A nanobody against Mut7-C ubiquitin from Bacillota

The starting design is a nanobody of 124 residues that lays its long CDR3 loop along a strand of its target, Mut7-C ubiquitin from Bacillota. Both chains are numbered sequentially, without an antibody numbering scheme. The structures here are models, and every effect on binding is a prediction drawn from them, not a measurement.

Target sequence: MCGKSNKIEIRGFLQLDSYIRKKYGSMPVFLEVEGPLSGFELAYRMGIDPQDVEVIFVNGFVQGLDYTINPGDRMAFLPPGCPGPYRIALGFYGKNQDNEANFKIINRKKK

Starting nanobody sequence: QVQLQESGGGLVQAGGSLRLSCTVSGRTEDVYRLGWFRQAAGKGREFVAAMRWRDGSTYHTDSVKGRFTISKDSAKNTMYLQMNSLKPEDTAVYYCAHIIGFDVRLRIVVVDNWGQGTQVTVSS

Computed backbone of the complex, before any changes:
């Protein structure tokens, strides 16, 4: 499989998987892009309401929807209710599986 | 950028109630999720509750579930935190934040902007 630097590899889970398969006819989808775009912009382009997305995975790491996705990146849209095993099986889950009750806060802007 | 201003903090006796407000300004069309966080003296900042702006659906951590309630007034671009049955351990600086990633199962919340905070002190 050729790594196309002008395309983004895109997956979705649960209802987003079904949506993307129906609209684009495949999973994953490789969308041609002319340059970087945010997770919000990509969702909008694909007809996905960002409010239905909890986080995105980009190249195996959890990111917020404001994260810039570059041509050649591999990413996934994760809606509510996505099981942990799906995340692990796809290799997007980071090396730290957090079982704690407390939320880890990822701070985009630091004080 | 979404800008946030908290108000409504103060001193209250244990068992009492207090309502915090978070007024949103700037690019309000970009509001995705809002949340409340708190930081007790000498401790790290912790997540308290979140609301999806589109439909007002909420999530509360176990420590505040049943006692704290998030609501909104969309016409005023304001989120509220109603705090009932307050305990001394609820004493903290409370922060409002714009949340741009939220996953309950991964226990992850991604924040792009914070308010300046409002002090809540619960005396015994």
């Amino acid at each position: 499989m050729c790594g196309k630097s002008n395309k983004i590899e895109i997956r979705g889970f649960l209802q987003l998987d079904s949506y993307i398969r129906k609209k684009y006819g495949s999973m994953p989808v490789f969308l041609e892009v002319e340059g970087p775009l945010s997770g919000f912009e990509l969702a909008y382009r694909m007809g996905i309401d960002p409010q239905d997305v909890e986080v995105i995975f980009v190249n195996g790491f959890v990111q917020g929807l404001d994260y810039t996705i570059n041509p050649g990146d591999r990413m996934a849209f994760l809606p509510p209710g996505c099981p942990g095993p799906y995340r692990i099986a796809l290799g997007f889950y980071g090396k730290n599986q957090d079982n704690e009750a407390n939320f880890k806060i990822i701070n985009r802007k630091k004080k | 950028q979404v800008q946030l201003q908290e108000s409504g903090g103060g001193l209250v006796q244990a068992g009492g109630s207090l309502r915090l407000s978070c007024t949103v300004s700037g690019r309000t069309e970009d509001v995705y999720r809002l949340g409340w966080f708190r930081q007790a003296a000498g401790k790290g900042r912790e997540f308290v509750a979140a609301m999806r702006w589109r439909d007002g659906s909420t999530y509360h951590t176990d420590s505040v579930k049943g006692r704290f309630t998030i609501s909104k007034d969309s016409a005023k671009n304001t989120m509220y935190l109603q705090m009932n049955s307050l305990k001394p351990e609820d004493t903290a600086v409370y922060y409002c934040a714009h949340i741009i990633g939220f996953d309950v199962r991964l226990r992850i919340v991604v924040v792009d902007n914070w308010g300046q905070g409002t002090q809540v002190t619960v005396s015994s």

In CDR3, Arg107, Val109 and Val111 form backbone hydrogen bonds with the target's Lys104, Ile106 and Arg108, in the manner of paired strands. The nanobody's Phe37, Phe47, Tyr59 and Trp114 cover the target's Phe103 and Ile105. Tyr32 in CDR1 lies among the target's Phe40, Pro50, Gln51 and Leu65, while Arg54 in CDR2 forms salt bridges with the target's Asp49 and Asp52. Each variant is made from the working design, the best so far, and compared with it. All replacements are in the nanobody.

The first variant changes Asp103 to Ser and Leu106 to Ser in CDR3, and predicted affinity stays about the same. Asp103 had a salt bridge with the target's Arg87 but sat near the like charge of Glu54, and Leu106 rested against the target's Phe57 and Arg87. The variant cannot be placed reliably, so what the serines do is unknown. The starting design stays.

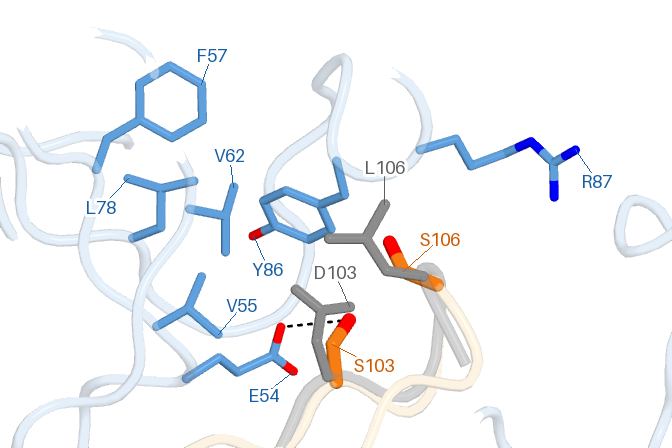
Asp103 to Ser and Leu106 to Ser near the target's Glu54, Phe57 and Arg87, with old side chains gray, new ones orange and target residues blue. Dashes in these pictures mark polar contacts in a single prediction; some don't hold up in repeat predictions, and the text doesn't count them.

With Ile100 to His and Ile108 to Leu, the nanobody is predicted to bind about as well as before. Position 100 trades its contacts with the target's Leu65 and Asp66 for a hydrogen bond to Glu54 and contact with Arg108. Leu108 keeps the target's Val62 and Ile106 and adds Tyr86 and Lys104. The pose shifts, however, and the nanobody's Tyr32 leaves the target's Phe40 and Pro50. Gains and losses may cancel, and neither replacement is kept.

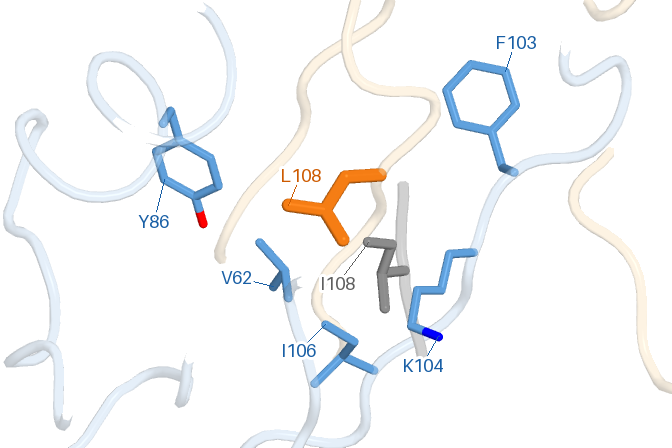
Ile108 to Leu beside the target's Val62, Tyr86, Lys104 and Ile106.

Changing Arg107 to Gly and Val109 to Asn decreases predicted affinity, and the pair is dropped. Both original residues touch the target's Phe103 and bond to its strand. The new pose is uncertain, but flexible glycine and polar asparagine generally suit a strand less well, and both offer less nonpolar surface.

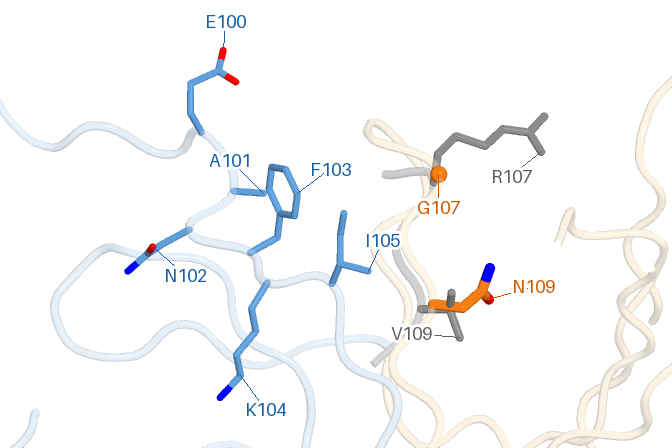
Arg107 to Gly and Val109 to Asn near the target's Phe103, Lys104 and Ile105.

Ile100 to Val, on its own, is predicted to bind better. Valine preserves the backbone hydrogen bond with the target's Leu65 and the contact with Asp66, and now also meets Phe40. Being one carbon smaller but still branched, it may let the loop settle more snugly. This variant becomes the working design.

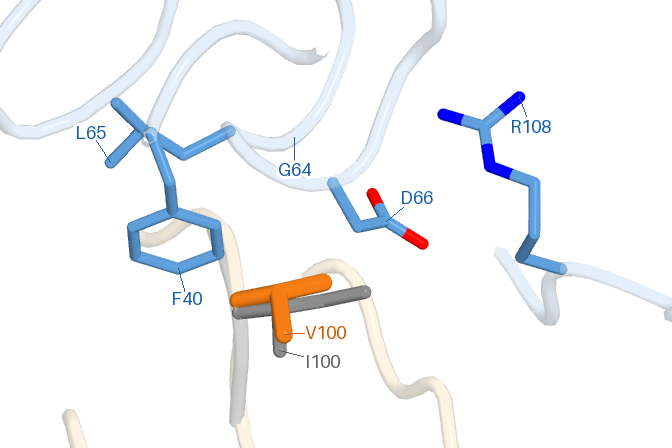
Ile100 to Val among the target's Phe40, Leu65 and Asp66.

Replacing Arg105 with Asn leaves predicted affinity essentially unchanged. The arginine donated a hydrogen bond to the backbone of the target's Cys82, whereas asparagine only grazes Cys82 and Arg87. That bond seems to contribute little, and the working design stands.

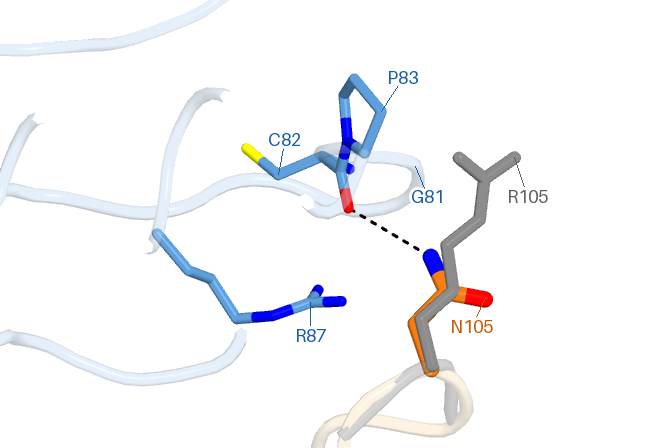
Arg105 to Asn near the target's Cys82 and Arg87.

A variant combining Tyr32 to Glu, Arg107 to Leu and Val109 to Tyr is predicted to bind far worse. It has no dependable pose and is discarded. Glutamate brings a charge to the largely nonpolar site by the target's Phe40 and Pro50, while the other replacements alter the paired strand beside its Phe103. Any of them could be responsible.

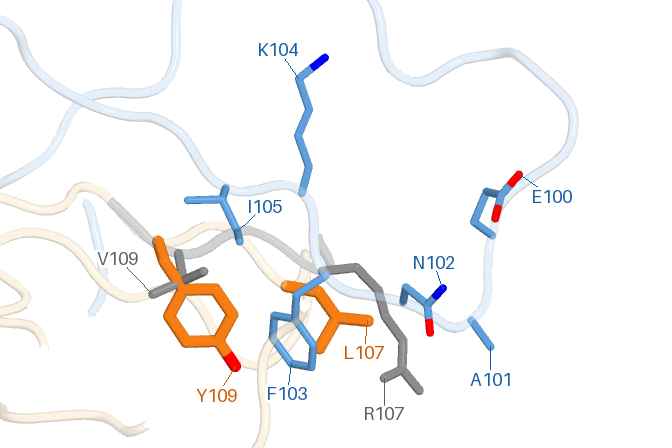
Arg107 to Leu and Val109 to Tyr by the target's Phe103 and Ile105, with the variant laid onto the earlier design's pose.

Next, Val111 becomes Gln, and predicted affinity decreases sharply. Valine made backbone hydrogen bonds with the target's Ile106 and Arg108. Glutamine could in principle do the same, yet the model finds no trustworthy arrangement. Valine's branched shape favors an extended backbone and may be what holds this end of the strand in place, so it is retained.

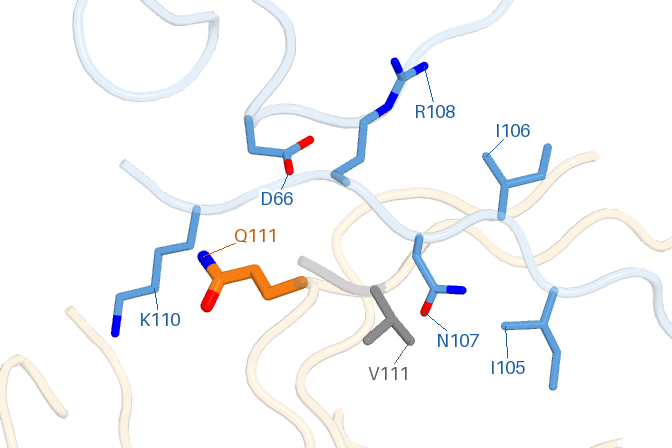
Val111 to Gln beside the target's Ile106, Asn107 and Arg108.

Together, Val31 to Ile, Arg105 to Asn and Val110 to Ala give a large increase in predicted affinity. Position 31 in CDR1 brushes the target's Gln51 both before and after, and Asn105 again gives up the bond to its Cys82. Ala110 keeps contact with the target's Ile106 but loses Gly64, and the nanobody's Ile108 gains the target's Lys104. Asn105 alone made little difference, which points toward the other replacements or the combination, but these modest contact changes do not explain the size of the gain. All three enter the working design.

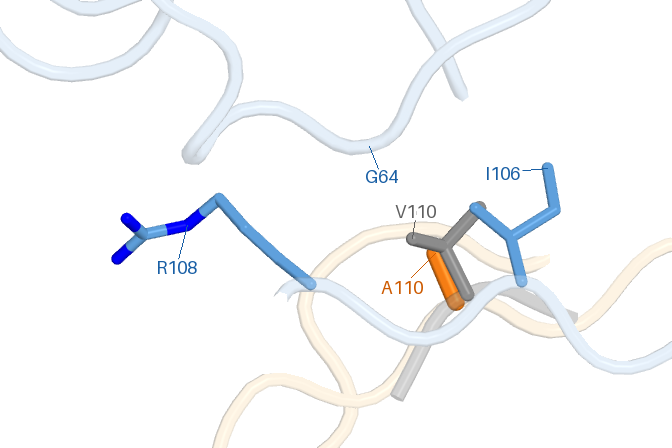
Val110 to Ala next to the target's Gly64, Ile106 and Arg108.

When Leu106 alone changes to Ser, the design is predicted to bind much worse. Leucine lay against the target's Phe57 and Arg87, whereas serine holds no lasting contact, and the nanobody's Asp103, Ile108 and Ala110 each lose some packing too. Leucine's nonpolar bulk probably steadies this part of the loop, and it stays. The same replacement was tolerated alongside Ser103 in the starting design, so its cost seems to depend on context.

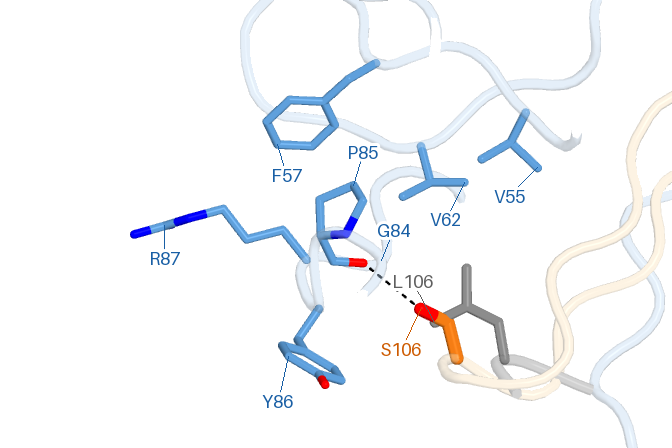
Leu106 to Ser near the target's Phe57 and Arg87.

Asp103 to Glu, Arg107 to Lys and Ile108 to Met together decrease predicted affinity greatly. Glu103 remains near the target's Glu54 but loses the salt bridge to Arg87, leaving the repulsion uncompensated. Lys107 reproduces the arginine's contacts, while Met108 loses the target's Val62, and the nanobody's Val104 slips off the target's Phe103. Keeping charge or nonpolar character does not guarantee the same fit. The variant is set aside.

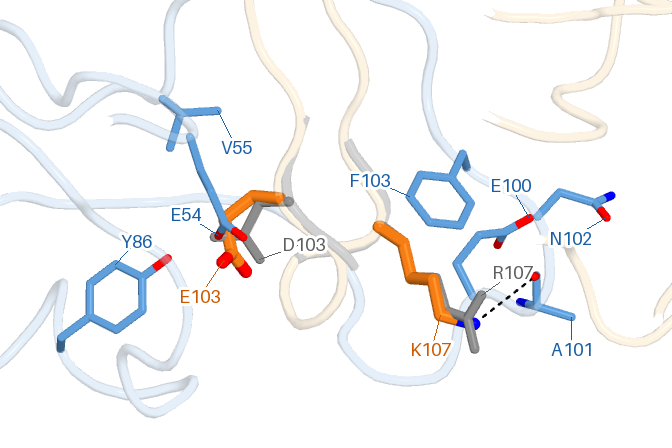
Asp103 to Glu and Arg107 to Lys near the target's Glu54, Val55 and Phe103.

The variant with Arg52 to Lys, Arg54 to Lys and Asp112 to Asn is predicted to bind far worse. The CDR2 arginines between them engaged the target's Asp49, Gln51 and Asp52, but neither lysine keeps a stable contact. Arginine's broad, flat tip can donate several hydrogen bonds at once, which may matter on this acidic patch. Asn112 in CDR3 removes a negative charge near the target's Asp66 but only skims Arg108. None of these is kept.

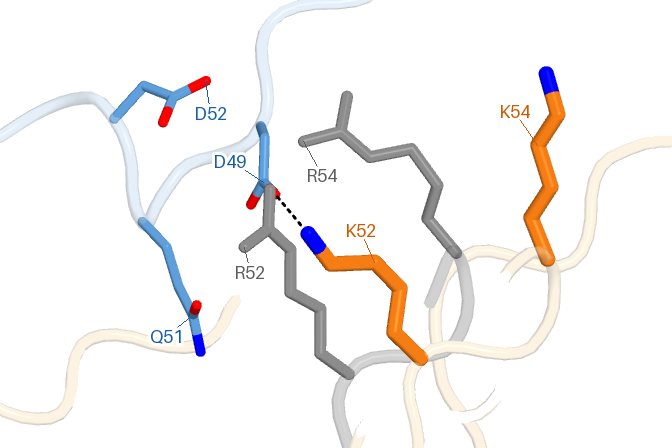
Arg52 to Lys and Arg54 to Lys facing the target's Asp49, Gln51 and Asp52.

Tyr32 to Phe makes little difference to predicted affinity. Without the hydroxyl, hydrogen bonds to the backbone of the target's Pro50 and Val53 disappear, but the ring still sits against Phe40, Pro50 and Gln51 and picks up Leu65. The ring thus appears more important than its hydroxyl. The working design keeps tyrosine.

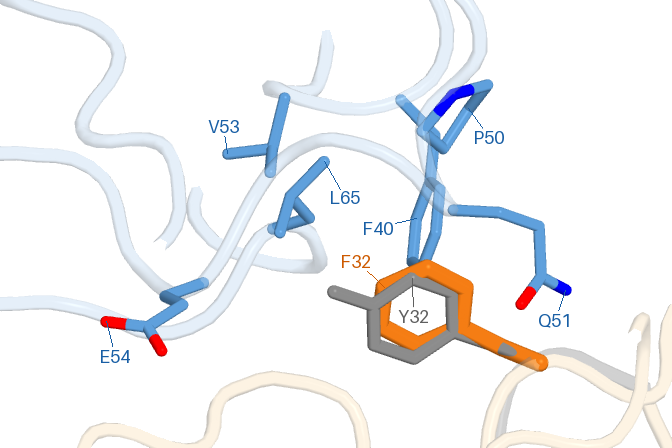
Tyr32 to Phe among the target's Phe40, Pro50, Gln51 and Leu65.

With Asp103 to Ser and Asp112 to Phe, predicted affinity increases greatly. Each aspartate sat near an acidic target residue. Ser103 gives up the salt bridge to the target's Arg87 but hydrogen bonds to Glu54, and Phe112 lies against the target's Asp66 and Arg108. Relief of repulsion and new aromatic packing plausibly outweigh a few contacts lost elsewhere, although the shares of the two replacements cannot be separated. Both are carried forward.

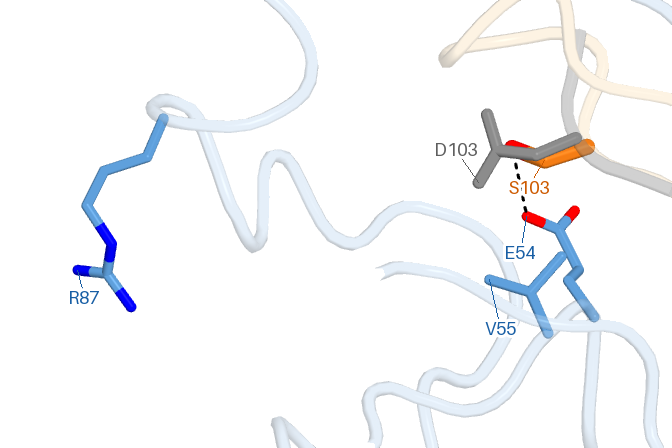
Asp103 to Ser beside the target's Glu54, Val55 and Arg87.

Changing Tyr32 to Gln and Val109 to Tyr yields a design predicted to bind much worse. Gln32 still reaches the target's Phe40 and Gln51, with its hydrogen bond moving from the backbone of Val53 to that of Gln51. Tyr109 retains the valine's contacts, and new ones appear elsewhere. The contacts therefore explain little, though the missing ring at position 32 or the added bulk at 109 may be costly. The pair is dropped.

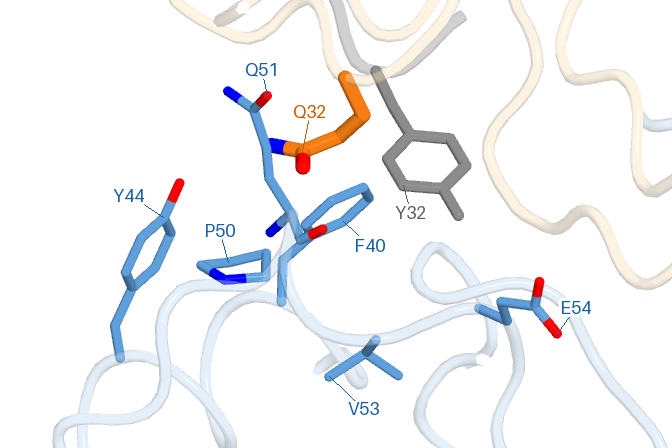
Tyr32 to Gln near the target's Phe40, Gln51 and Val53.

Predicted affinity decreases with Ser103 to Asn, Val109 to Thr and Phe112 to Trp. Asn103 still bonds to the target's Glu54. Thr109 adds a hydrogen bond to the backbone of the target's Lys104 but loses Ile105, and Trp112 fails to hold the phenylalanine's contacts. Nearby, the nanobody's Val111 and Trp114 lose bonds to the target's Arg108 and Asn107, suggesting that this end of the strand loosens. The working design is unchanged.

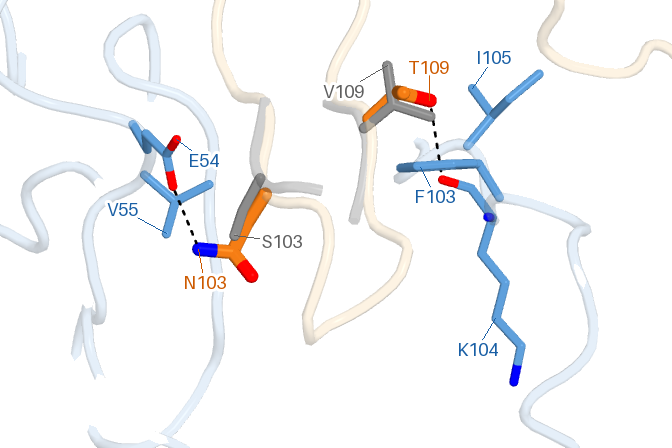
Ser103 to Asn and Val109 to Thr near the target's Glu54, Lys104 and Ile105.

Tyr32 to Ser, made alone, is predicted to bind far worse and is not kept. Serine touches only the target's Gln51, losing Phe40 and the bond to Val53, and new hydrogen bonds from the nanobody's arginines do not compensate. Since phenylalanine was tolerated, the lost ring is the likely cause.

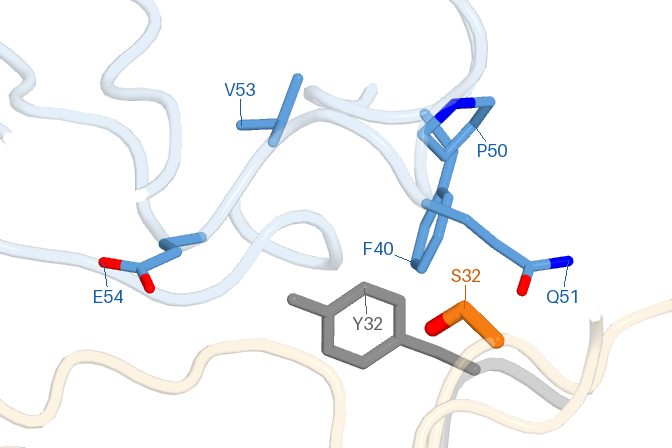
Tyr32 to Ser near the target's Phe40, Gln51 and Val53.

The best design overall carries Val31 to Ile, Ile100 to Val, Asp103 to Ser, Arg105 to Asn, Val110 to Ala and Asp112 to Phe. It is predicted to bind far better than the starting design, and its interface is modeled with confidence.

Final nanobody sequence: QVQLQESGGGLVQAGGSLRLSCTVSGRTEDIYRLGWFRQAAGKGREFVAAMRWRDGSTYHTDSVKGRFTISKDSAKNTMYLQMNSLKPEDTAVYYCAHIVGFSVNLRIVAVFNWGQGTQVTVSS

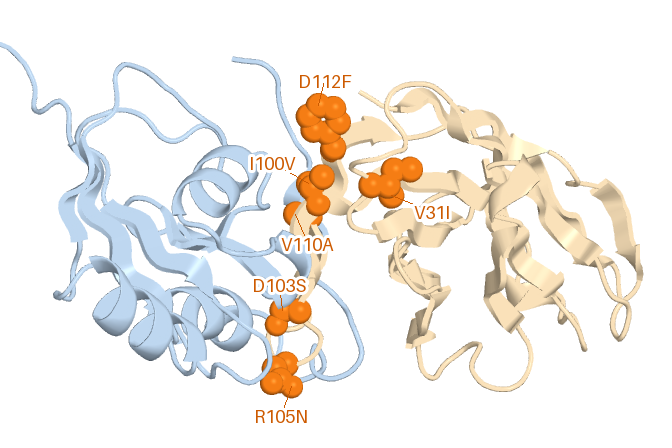
The whole final complex, with the target pale blue, the nanobody pale orange and side chains that differ from the start as orange spheres.

Against this target, the predictions favor a CDR3 that pairs with the target's strand from Lys104 to Arg108, using Arg107 and branched, nonpolar Val109, Ile108 and Val111, while the nanobody's aromatic residues cover the target's Phe103 and Ile105. Near the target's Phe40, they favor an aromatic ring at nanobody position 32 and a compact valine at 100. Leucine at 106 is worth keeping, though it has no steady contact in the final model. The target's acidic residues call for different partners: arginines at 52 and 54 for the patch around Asp49 and Gln51, a small neutral hydrogen bond donor at 103 for Glu54, and phenylalanine at 112 for Asp66. The clearest things to avoid are serine at 32 or 106 and glutamine at 111. Evidence from combined replacements also argues against acids at 103 and 112, lysines in place of the CDR2 arginines, polar or bulky side chains at 109, and tryptophan at 112.